# Editing a nanobody against a bacterial alpha/beta hydrolase

The target was an alpha/beta hydrolase from Gammaproteobacteria, possibly a single domain of it. The site lay in the C-terminal portion, along a strand and its neighboring loops and helices.

Target sequence: MEQFLSHLRLQRFALFGHSMGGSIAIEAAGLLGERVTTLLVSEPNLFAGGGEYSRRIAAQSETAFVADGYAGAAGGGALAVGGLFTKLRPWAVWRAASSLIRGSDTPWFTQLCQLRCQKMLIVGERSLPYADSDLVQAQGIPVGIVPHAGHSMAWENPQGLAQLIASHS

Starting nanobody (VHH): EVKLVESGGGLVQPGGSLRLSCAASGSLSNFNAIGWYRQTPGKQRDLVADIRSDGIIRYGDSVKGRFTISRDNTKNTVYLQMNSLKPEDTAVYYCYGFDTSNLLYWGQGTQVTVSS

Modelled complex:
């Protein structure tokens, strides 16, 4: 991933991250600076502590999760860079989940607010009400809705998600 | 800029009625969905009612049969008629919607208090 992103340093592009991939996308946008023209994050983790899903992942050792636990983990994160979509590797999922439980020095919400690029939070219609959308909108960041979809929006309404990303990229 | 402005909140006795209004800054045809959520302190907002662009109306289970959502396209206003009010209906009522570009908007909220 890092070598691929280094190759892209000569280009300007949109960055999209879903769920735990959203937290990764926020951090990547900070590192990539002005090369990221737009950051879109769908139902990301903005704060430490995680949920039941993250806790179940983090309760396993990294070695056990990579060997067996990943196959049982539904709803893993995703990342797209300049229209390229990638599934997160098992060790990245475990480390993201573990980071959510332990926290970071600067919350992803704060990092998101500090970024200078164009930004959008994406929420599935069936995930409403979505508490983090209130906080994000208070900071002037727009919220886009994928109709007829919840957290698994890429499978529930792939065209709606793609249209929203394309129209705001 | 799209704005949603609520009005009509207040204090009412149990069993009473109240009508909320939500004035949109533009045409209601610009919304894929528009309606109402409510929030009690310390809880997330709950769906009360909305109208979708295809005409389908949704109601929350706790208000079905007592509340009626409607719209006036000439005034760009959505109404919530609340009948047979109960103390459990006490909340801040928010107008909400998402437009044809699927951008989400919330109003500022209006307080409804049902108390004897």
């Amino acid at each position: 991933m890092e070598q691929f992103l280094s190759h892209l340093r000569l280009q300007r592009f949109a960055l999209f991250g879903h769920s735990m991939g959203g937290s990764i996308a926020i951090e990547a946008a900070g590192l990539l600076g002005e090369r990221v023209t737009t950051l879109l994050v769908s139902e990301p983790n903005l704060f430490a502590g995680g949920g039941e899903y993250s806790r179940r992942i983090a309760a396993q050792s990294e070695t056990a999760f990579v060997a067996d636990g990943y196959a049982g983990a539904a709803g893993g994160g995703a990342l797209a860079v300049g229209g390229l979509f990638t599934k997160l590797r098992p060790w990245a999922v475990w480390r993201a989940a573990s980071s959510l439980i332990r926290g970071s020095d600067t919350p992803w919400f704060t990092q998101l607010c500090q970024l200078r690029c164009q930004k959008m939070l994406i929420v599935g219609e069936r995930s409403l009400p979505y508490a983090d959308s209130d906080l994000v909108q208070a900071q002037g960041i727009p919220v886009g809705i994928v109709p007829h979809a919840g957290h698994s929006m890429a499978w529930e309404n792939p065209q709606g998600l793609a249209q929203l990303i394309a129209s705001h990229s | 800029e799209v704005k949603l402005v609520e009005s009509g909140g207040g204090l009412v006795q149990p069993g009473g009625s109240l009508r909320l209004s939500c004035a949109a800054s533009g045409s209601l045809s610009n919304f894929n969905a528009i309606g109402w959520y409510r929030q009690t302190p310390g809880k997330q907002r709950d769906l009360v009612a909305d109208i979708r662009s295809d005409g389908i109306i949704r109601y929350g289970d706790s208000v079905k049969g007592r509340f009626t959502i409607s719209r006036d396209n000439t005034k760009n206003t959505v109404y919530l008629q609340m009948n047979s009010l109960k103390p459990e209906d006490t909340a801040v009522y928010y107008c909400y919607g998402f437009d044809t570009s699927n951008l989400l908007y919330w109003g500022q909220g209006t307080q409804v208090t049902v108390s004897s």

Every structure and outcome here was computed, so these are informed guesses rather than measurements. Numbering runs sequentially along each chain, without an antibody scheme.

Initially, the binder's CDR3 residues Asn102 and Leu104 paired their backbones with the target strand at Ile145 and Val143. Binder Arg52 and Arg45 formed salt bridges with target Glu125 and Asp134. Each step edited the binder, starting from the best design so far.

## Step 1: Leu103→Phe

Leu103, in CDR3, grazed target Met120, Pro142, Val143, Gly144 and His168. The short version for Leu103→Phe: worse predicted binding, so it was dropped. The ring rested against Met120, Pro142 and His168, but perhaps its bulk strained the neighboring backbone pairing.

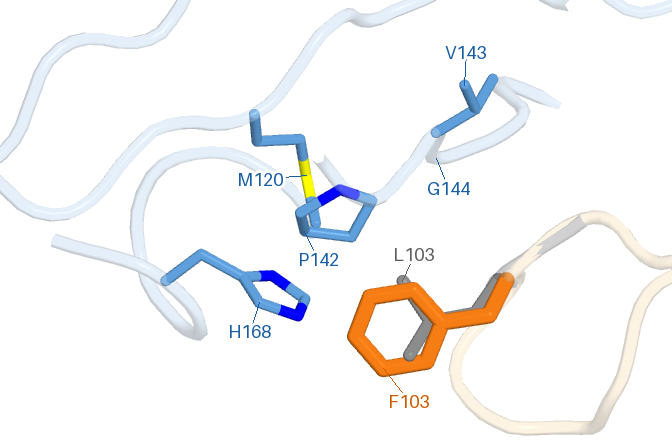
Leu103→Phe near target Met120, Pro142 and His168, with the old side chain gray, the new one orange and target residues blue. These views use one predicted model apiece and draw its polar contacts as dashes; the text counts only contacts that most of the models share.

## Step 2: Tyr96→His and Tyr105→Arg

In CDR3, Tyr96 brushed target Leu128, while Tyr105 had no lasting contact. Predicted affinity worsened, and the pair was discarded. The model could not place the binder reliably. Either tyrosine may have been supporting the loop.

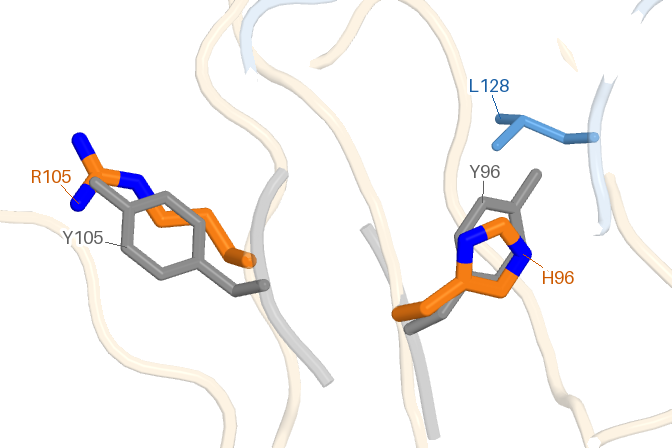
Tyr96→His and Tyr105→Arg, with target Leu128.

## Step 3: Asn102→Gln

Besides pairing with the strand, Asn102 lay against target Ile145 and Pro147. With Asn102→Gln, the binder was predicted to bind more tightly, and the edit was kept.

Glutamine retained the pairing, added hydrogen bonds to the backbone of target Ile145 and Gly160, and leaned on Leu164. Its extra methylene probably brought the amide within reach of those partners. Binder Phe98 also picked up target Pro147.

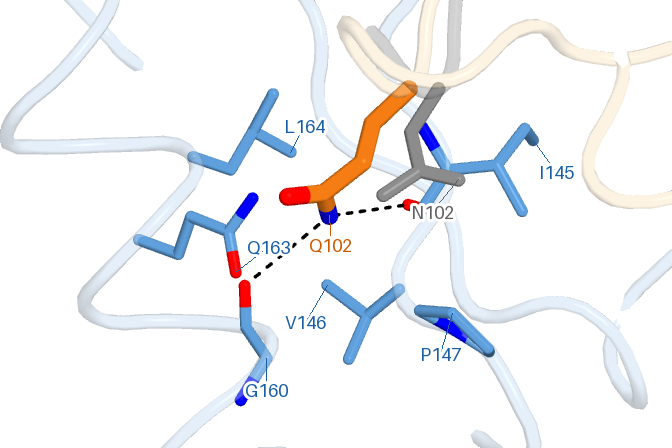
Asn102→Gln with target Ile145, Pro147, Gly160 and Leu164.

## Step 4: Tyr96→Arg and Leu104→Phe

Tyr96 skimmed target Leu128. Leu104 covered target Val143 and Ile145, its backbone hydrogen-bonding to Gln137 and Val143. The predicted verdict was severe impairment, so neither was kept. No dependable binding arrangement emerged. A charge beside Leu128 or a ring crowding the strand could have been responsible.

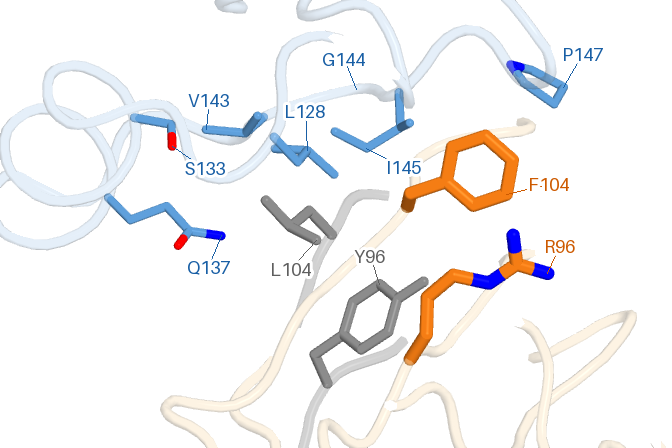
Leu104→Phe and Tyr96→Arg near target Leu128, Gln137, Val143 and Ile145.

## Step 5: Tyr96→Phe, Phe98→Tyr and Leu103→Phe

Tyr96 grazed target Leu128, CDR3's Phe98 lay across Glu125, Ile145 and Pro147, and Leu103 now rested on His168. Once these edits were made, the modelled interaction was badly undermined, and they were dropped.

Phe96 had no stable partner, Tyr98 added a hydrogen bond to target Glu125, and Phe103 repeated its earlier contacts. Binder Tyr37 met target Pro129, but binder Arg58 lost a salt bridge to Glu125. Phe103 had already hurt alone, so the loss cannot simply be pinned on Tyr98.

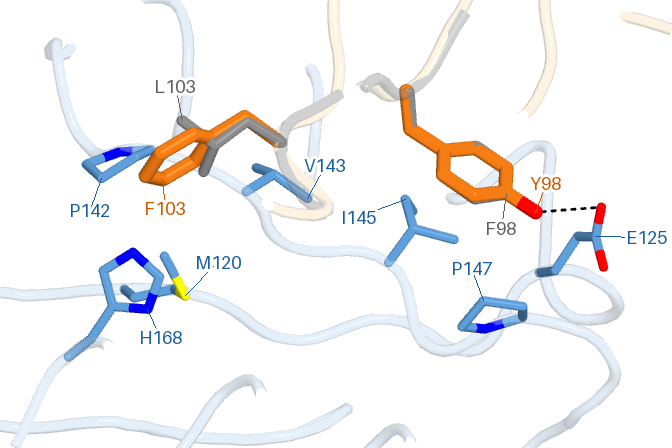
Phe98→Tyr and Leu103→Phe near target Met120, Glu125, Ile145 and His168.

## Step 6: Asn30→Gly

Asn30, in CDR1, had no regular target partner. The modelled interface after Asn30→Gly was about as stable as before, and the edit was not adopted. Glycine made no contact either, consistent with a position outside the interface.

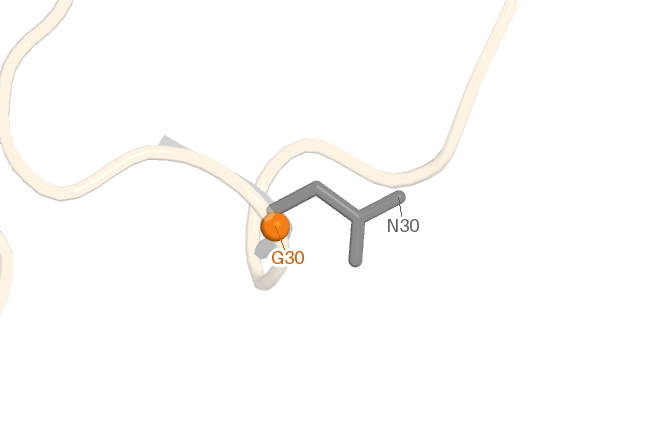
Asn30→Gly, with no target residue close enough to draw.

## Step 7: Phe98→Arg

Phe98 spanned target Glu125, Ile145 and Pro147. The short version: much worse predicted binding, so phenylalanine stayed.

Arginine touched only Ile145 and formed no salt bridge with Glu125. Binder Gln102 also lost its side-chain hydrogen bonds, suggesting that the ring had helped position the loop.

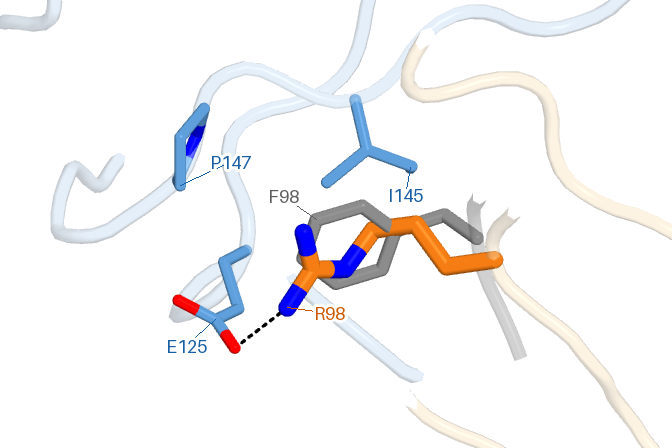
Phe98→Arg with target Glu125, Ile145 and Pro147.

## Step 8: Phe98→Tyr, Thr100→Ile and Leu103→Pro

Phe98 covered its usual patch, CDR3's Thr100 brushed target Gln163, and Leu103 met His168. Predicted affinity worsened sharply, and the set was rejected. The binder's placement became uncertain. Proline may have distorted the backbone between the strand-pairing residues, though it was not tested alone.

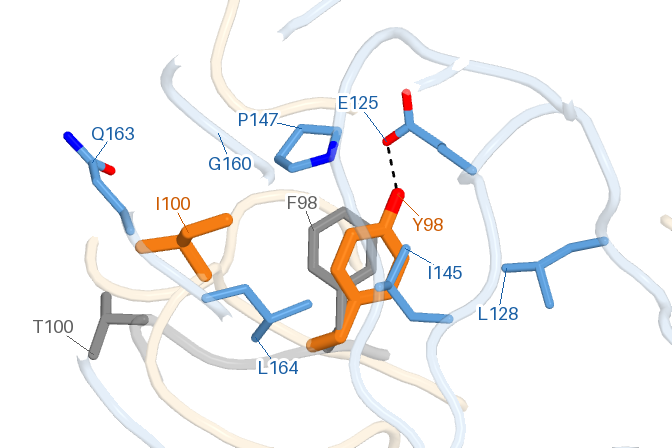
Phe98→Tyr and Thr100→Ile near target Glu125, Ile145, Pro147 and Gln163.

## Step 9: Phe98→Pro

Phe98 still bridged target Glu125, Ile145 and Pro147. With proline there, the binder was predicted to bind far less tightly, and the edit was discarded. Binder Tyr37 gained target Pro129, but Pro98 reached only Ile145. Like arginine, it apparently could not replace a broad aromatic face.

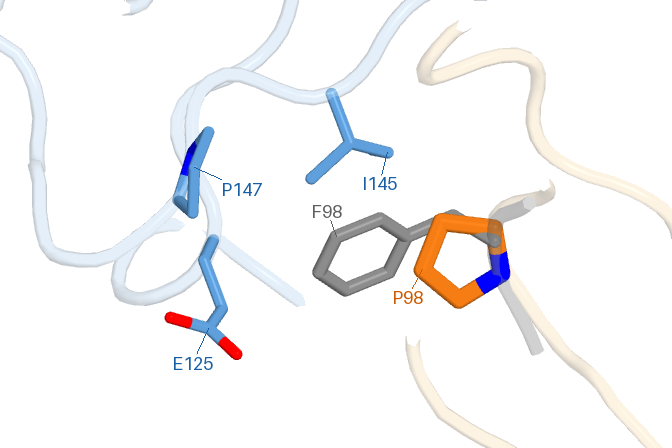
Phe98→Pro with target Glu125, Ile145 and Pro147.

## Step 10: Arg52→Lys, Arg58→Glu and Ser101→Ala

Both CDR2 arginines formed salt bridges with target Glu125, and Arg52 also hydrogen-bonded to His148. CDR3's Ser101 lightly touched target Leu164 and His168. The predicted verdict was essentially no change, and the set was not carried forward.

Lys52 kept the salt bridge, Glu58 disengaged, Ala101 retained the light contacts, and binder Tyr37 met target Pro129. One positive partner may have been enough for Glu125.

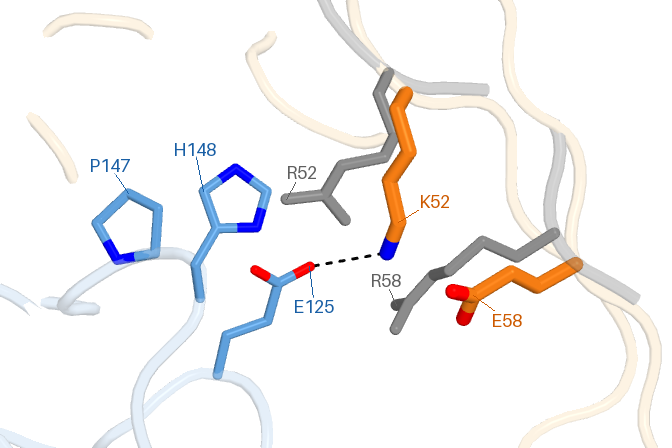
Arg52→Lys and Arg58→Glu near target Glu125 and His148.

## Step 11: Phe31→Trp and Ile57→Thr

Neither Phe31 in CDR1 nor Ile57 in CDR2 consistently touched the target. Once both edits were made, the predicted interaction was strengthened, giving a new best design so far. The replacements stayed clear of the target too, so contacts did not explain the gain.

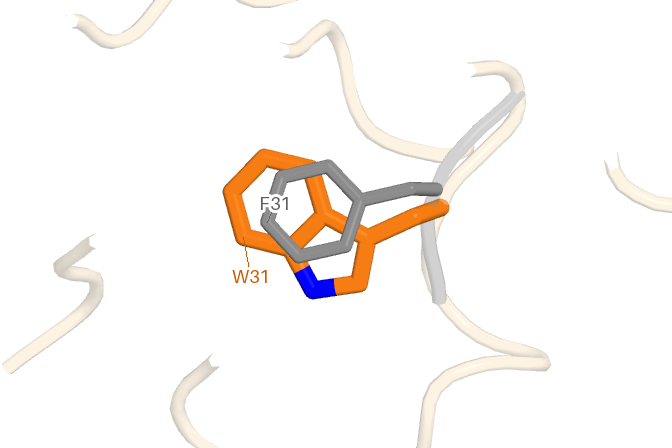
Phe31→Trp, with no target residue close enough to draw.

## Step 12: Gln102→Ile, Leu103→Trp and Leu104→Arg

Gln102 and Leu104 gripped the target strand, with Leu103 against His168 between them. The modelled interface afterward was far less stable, and all three were dropped. No trustworthy complex resulted. Losing the amide, adding bulk and putting charge over hydrophobic residues were all plausible causes.

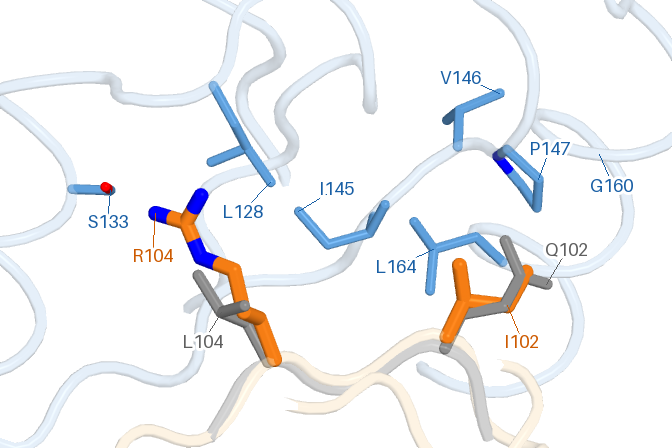
Gln102→Ile and Leu104→Arg, overlaid on the earlier design's pose, near target Leu128, Ile145, Gly160 and Leu164.

## Step 13: Arg52→Tyr

Arg52 had its salt bridge to target Glu125. The short version for Arg52→Tyr: binding predicted to stay about level, so arginine remained. Tyrosine hydrogen-bonded to Glu125 and lay against both it and target His148, which seemingly made up for the lost charge.

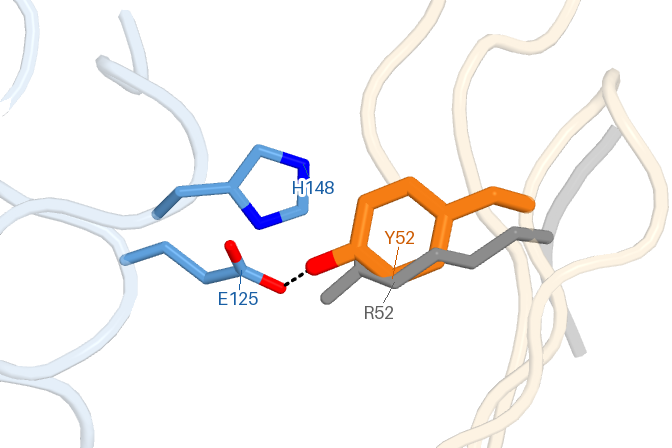
Arg52→Tyr with target Glu125 and His148.

## Step 14: Ala33→Ser, Arg52→Tyr and Ile56→Ser

Arg52 paired with target Glu125, while Ala33 in CDR1 and Ile56 in CDR2 had no persistent contacts. Predicted affinity improved, and all three edits were kept.

Tyr52 behaved as before, and neither serine engaged the target, but binder Gln102 gained a hydrogen bond to target Leu164's backbone. Since Tyr52 alone had been neutral, one or both serines probably helped indirectly, perhaps only alongside it.

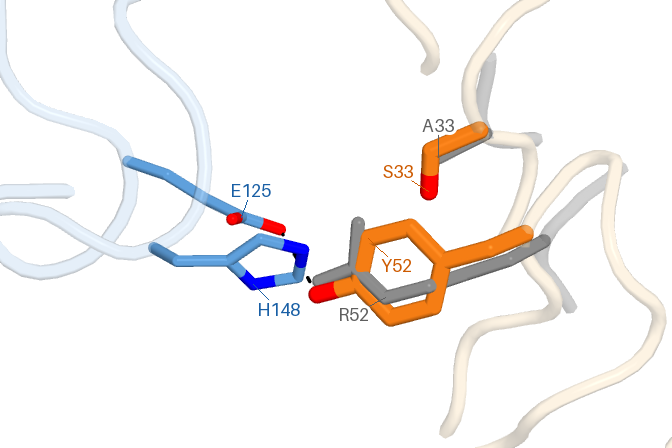
Arg52→Tyr and Ala33→Ser, with target Glu125 and His148.

## Step 15: Leu103→Met and Leu104→Tyr

Leu103 rested on target His168, and Leu104 on Val143 and Ile145. With these edits, the binder was predicted to bind much less tightly, so both leucines stayed.

Met103 shifted to target Met120. Tyr104 kept the backbone bonds and spread onto Leu128 and Gln137, while binder Tyr37 and Arg45 engaged target Pro129 and Asp134. However, binder Tyr52, Arg58 and Ser101 lost contacts with target His148, Glu125 and His168, respectively. The new side chains may have tilted the binder.

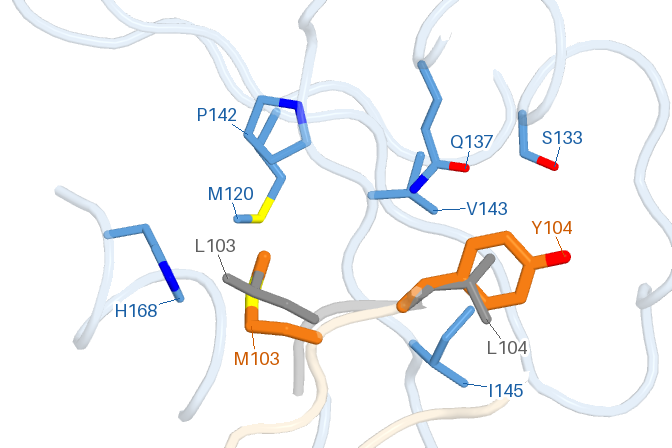
Leu104→Tyr and Leu103→Met near target Met120, Gln137, Val143 and His168.

## Step 16: Arg58→Asp, Asp99→Asn and Gln102→Leu

Arg58 bridged to target Glu125, CDR3's Asp99 had no steady partner, and Gln102 bonded to the backbone of target Ile145, Gly160 and Leu164. The predicted verdict was heavy impairment, and the set was discarded.

Asp58 and Asn99 made no lasting contacts. Leu102 kept the strand pairing and touched target Pro147, Gln163 and Leu164, but lacked side-chain hydrogen bonds. Binder Thr100 gained a backbone bond to target Gln163, while Ser101 lost its bond to His168. An acid at 58 had been tolerated in step 10, making the missing amide the likelier cause.

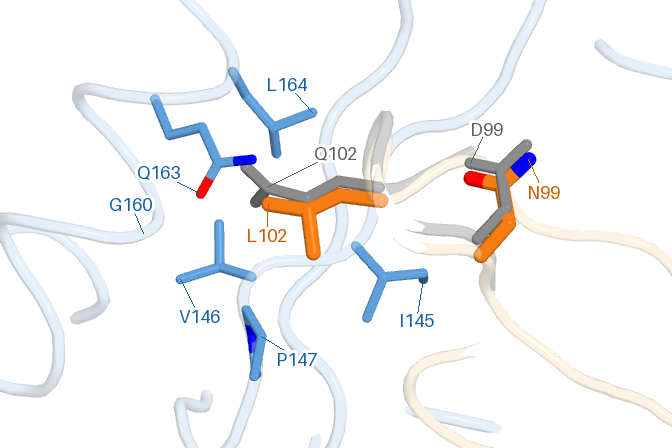
Gln102→Leu and Asp99→Asn near target Ile145, Gly160, Gln163 and Leu164.

## Step 17: Tyr52→Asn, Thr100→Phe and Gln102→Val

Tyr52 engaged target Glu125 and His148, Thr100 skimmed Gln163, and Gln102 held its backbone partners. Once these edits were made, the predicted interaction was greatly undermined, and none was retained. The model found no convincing placement, possibly because the shorter Asn52 and Val102 could not maintain those polar contacts.

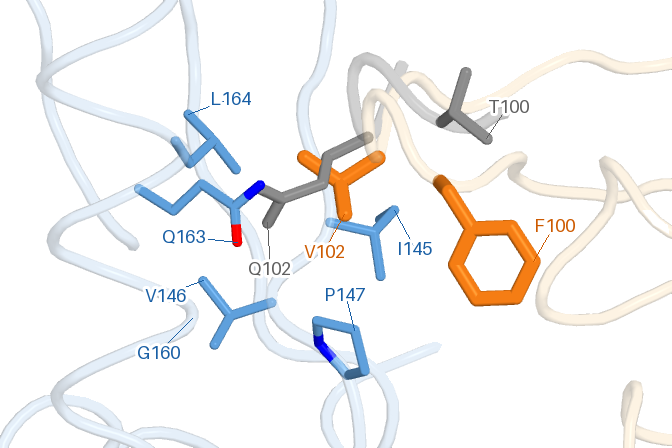
Gln102→Val and Thr100→Phe near target Ile145, Gly160, Gln163 and Leu164.

## Step 18: Phe98→Ile, Leu103→Tyr and Leu104→Ile

Phe98 and Leu104 shared target Ile145, while Leu103 met His168. The modelled interface after these edits was much less stable, and they were dropped. The binder could not be positioned with confidence. Isoleucine's branching near the backbone or tyrosine's bulk may have spoiled the fit.

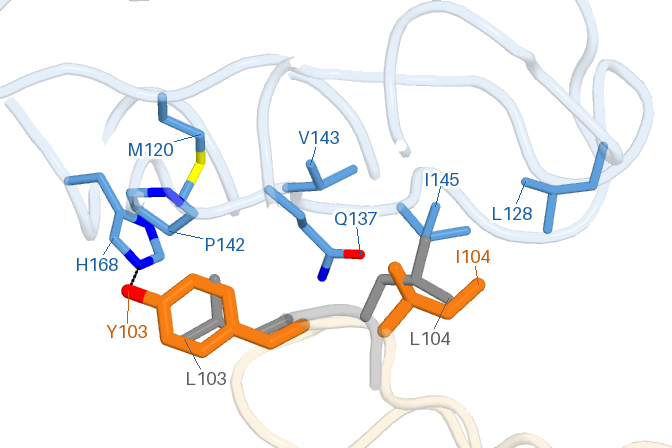
Leu104→Ile and Leu103→Tyr near target Met120, Val143, Ile145 and His168.

## The resulting design

The overall best came from step 14 and carried Phe31→Trp, Ala33→Ser, Arg52→Tyr, Ile56→Ser, Ile57→Thr and Asn102→Gln. It was predicted to bind far better than the start, with a confidently modelled interface.

Final sequence: EVKLVESGGGLVQPGGSLRLSCAASGSLSNWNSIGWYRQTPGKQRDLVADIYSDGSTRYGDSVKGRFTISRDNTKNTVYLQMNSLKPEDTAVYYCYGFDTSQLLYWGQGTQVTVSS

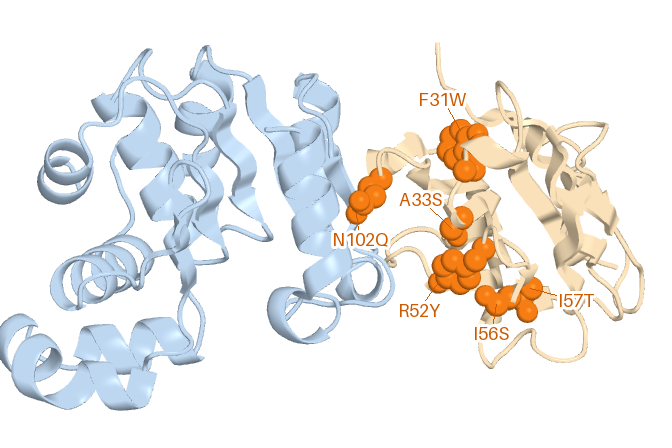
The final complex, with the target pale blue, the binder pale orange and side chains that differ from the start as orange spheres.

## What this target wants

The predictions favored a CDR3 that paired its backbone with target Val143 and Ile145. Binder position 102 did best with glutamine, long and polar enough to reach the target backbone at Ile145, Gly160 and Leu164. Position 98 favored phenylalanine across target Glu125, Ile145 and Pro147. Leucine remained the choice at 103 and 104, although 104 was never edited alone.

Target Glu125 accepted either a positive side chain or tyrosine at binder position 52. Binder Arg58 supplied a salt bridge that seemed dispensable with Lys52, while Asp50 left an untested like-charge pairing near Glu125. Positions without direct contacts also deserved attention, since they featured in two of the gains.

The predictions argued against arginine or proline at 98 and phenylalanine at 103. Less cleanly, because other edits came along, they also disfavored hydrophobic side chains at 102, aromatic or charged ones at 104, and replacing Tyr96. Extra contacts alone did not guarantee better predicted binding.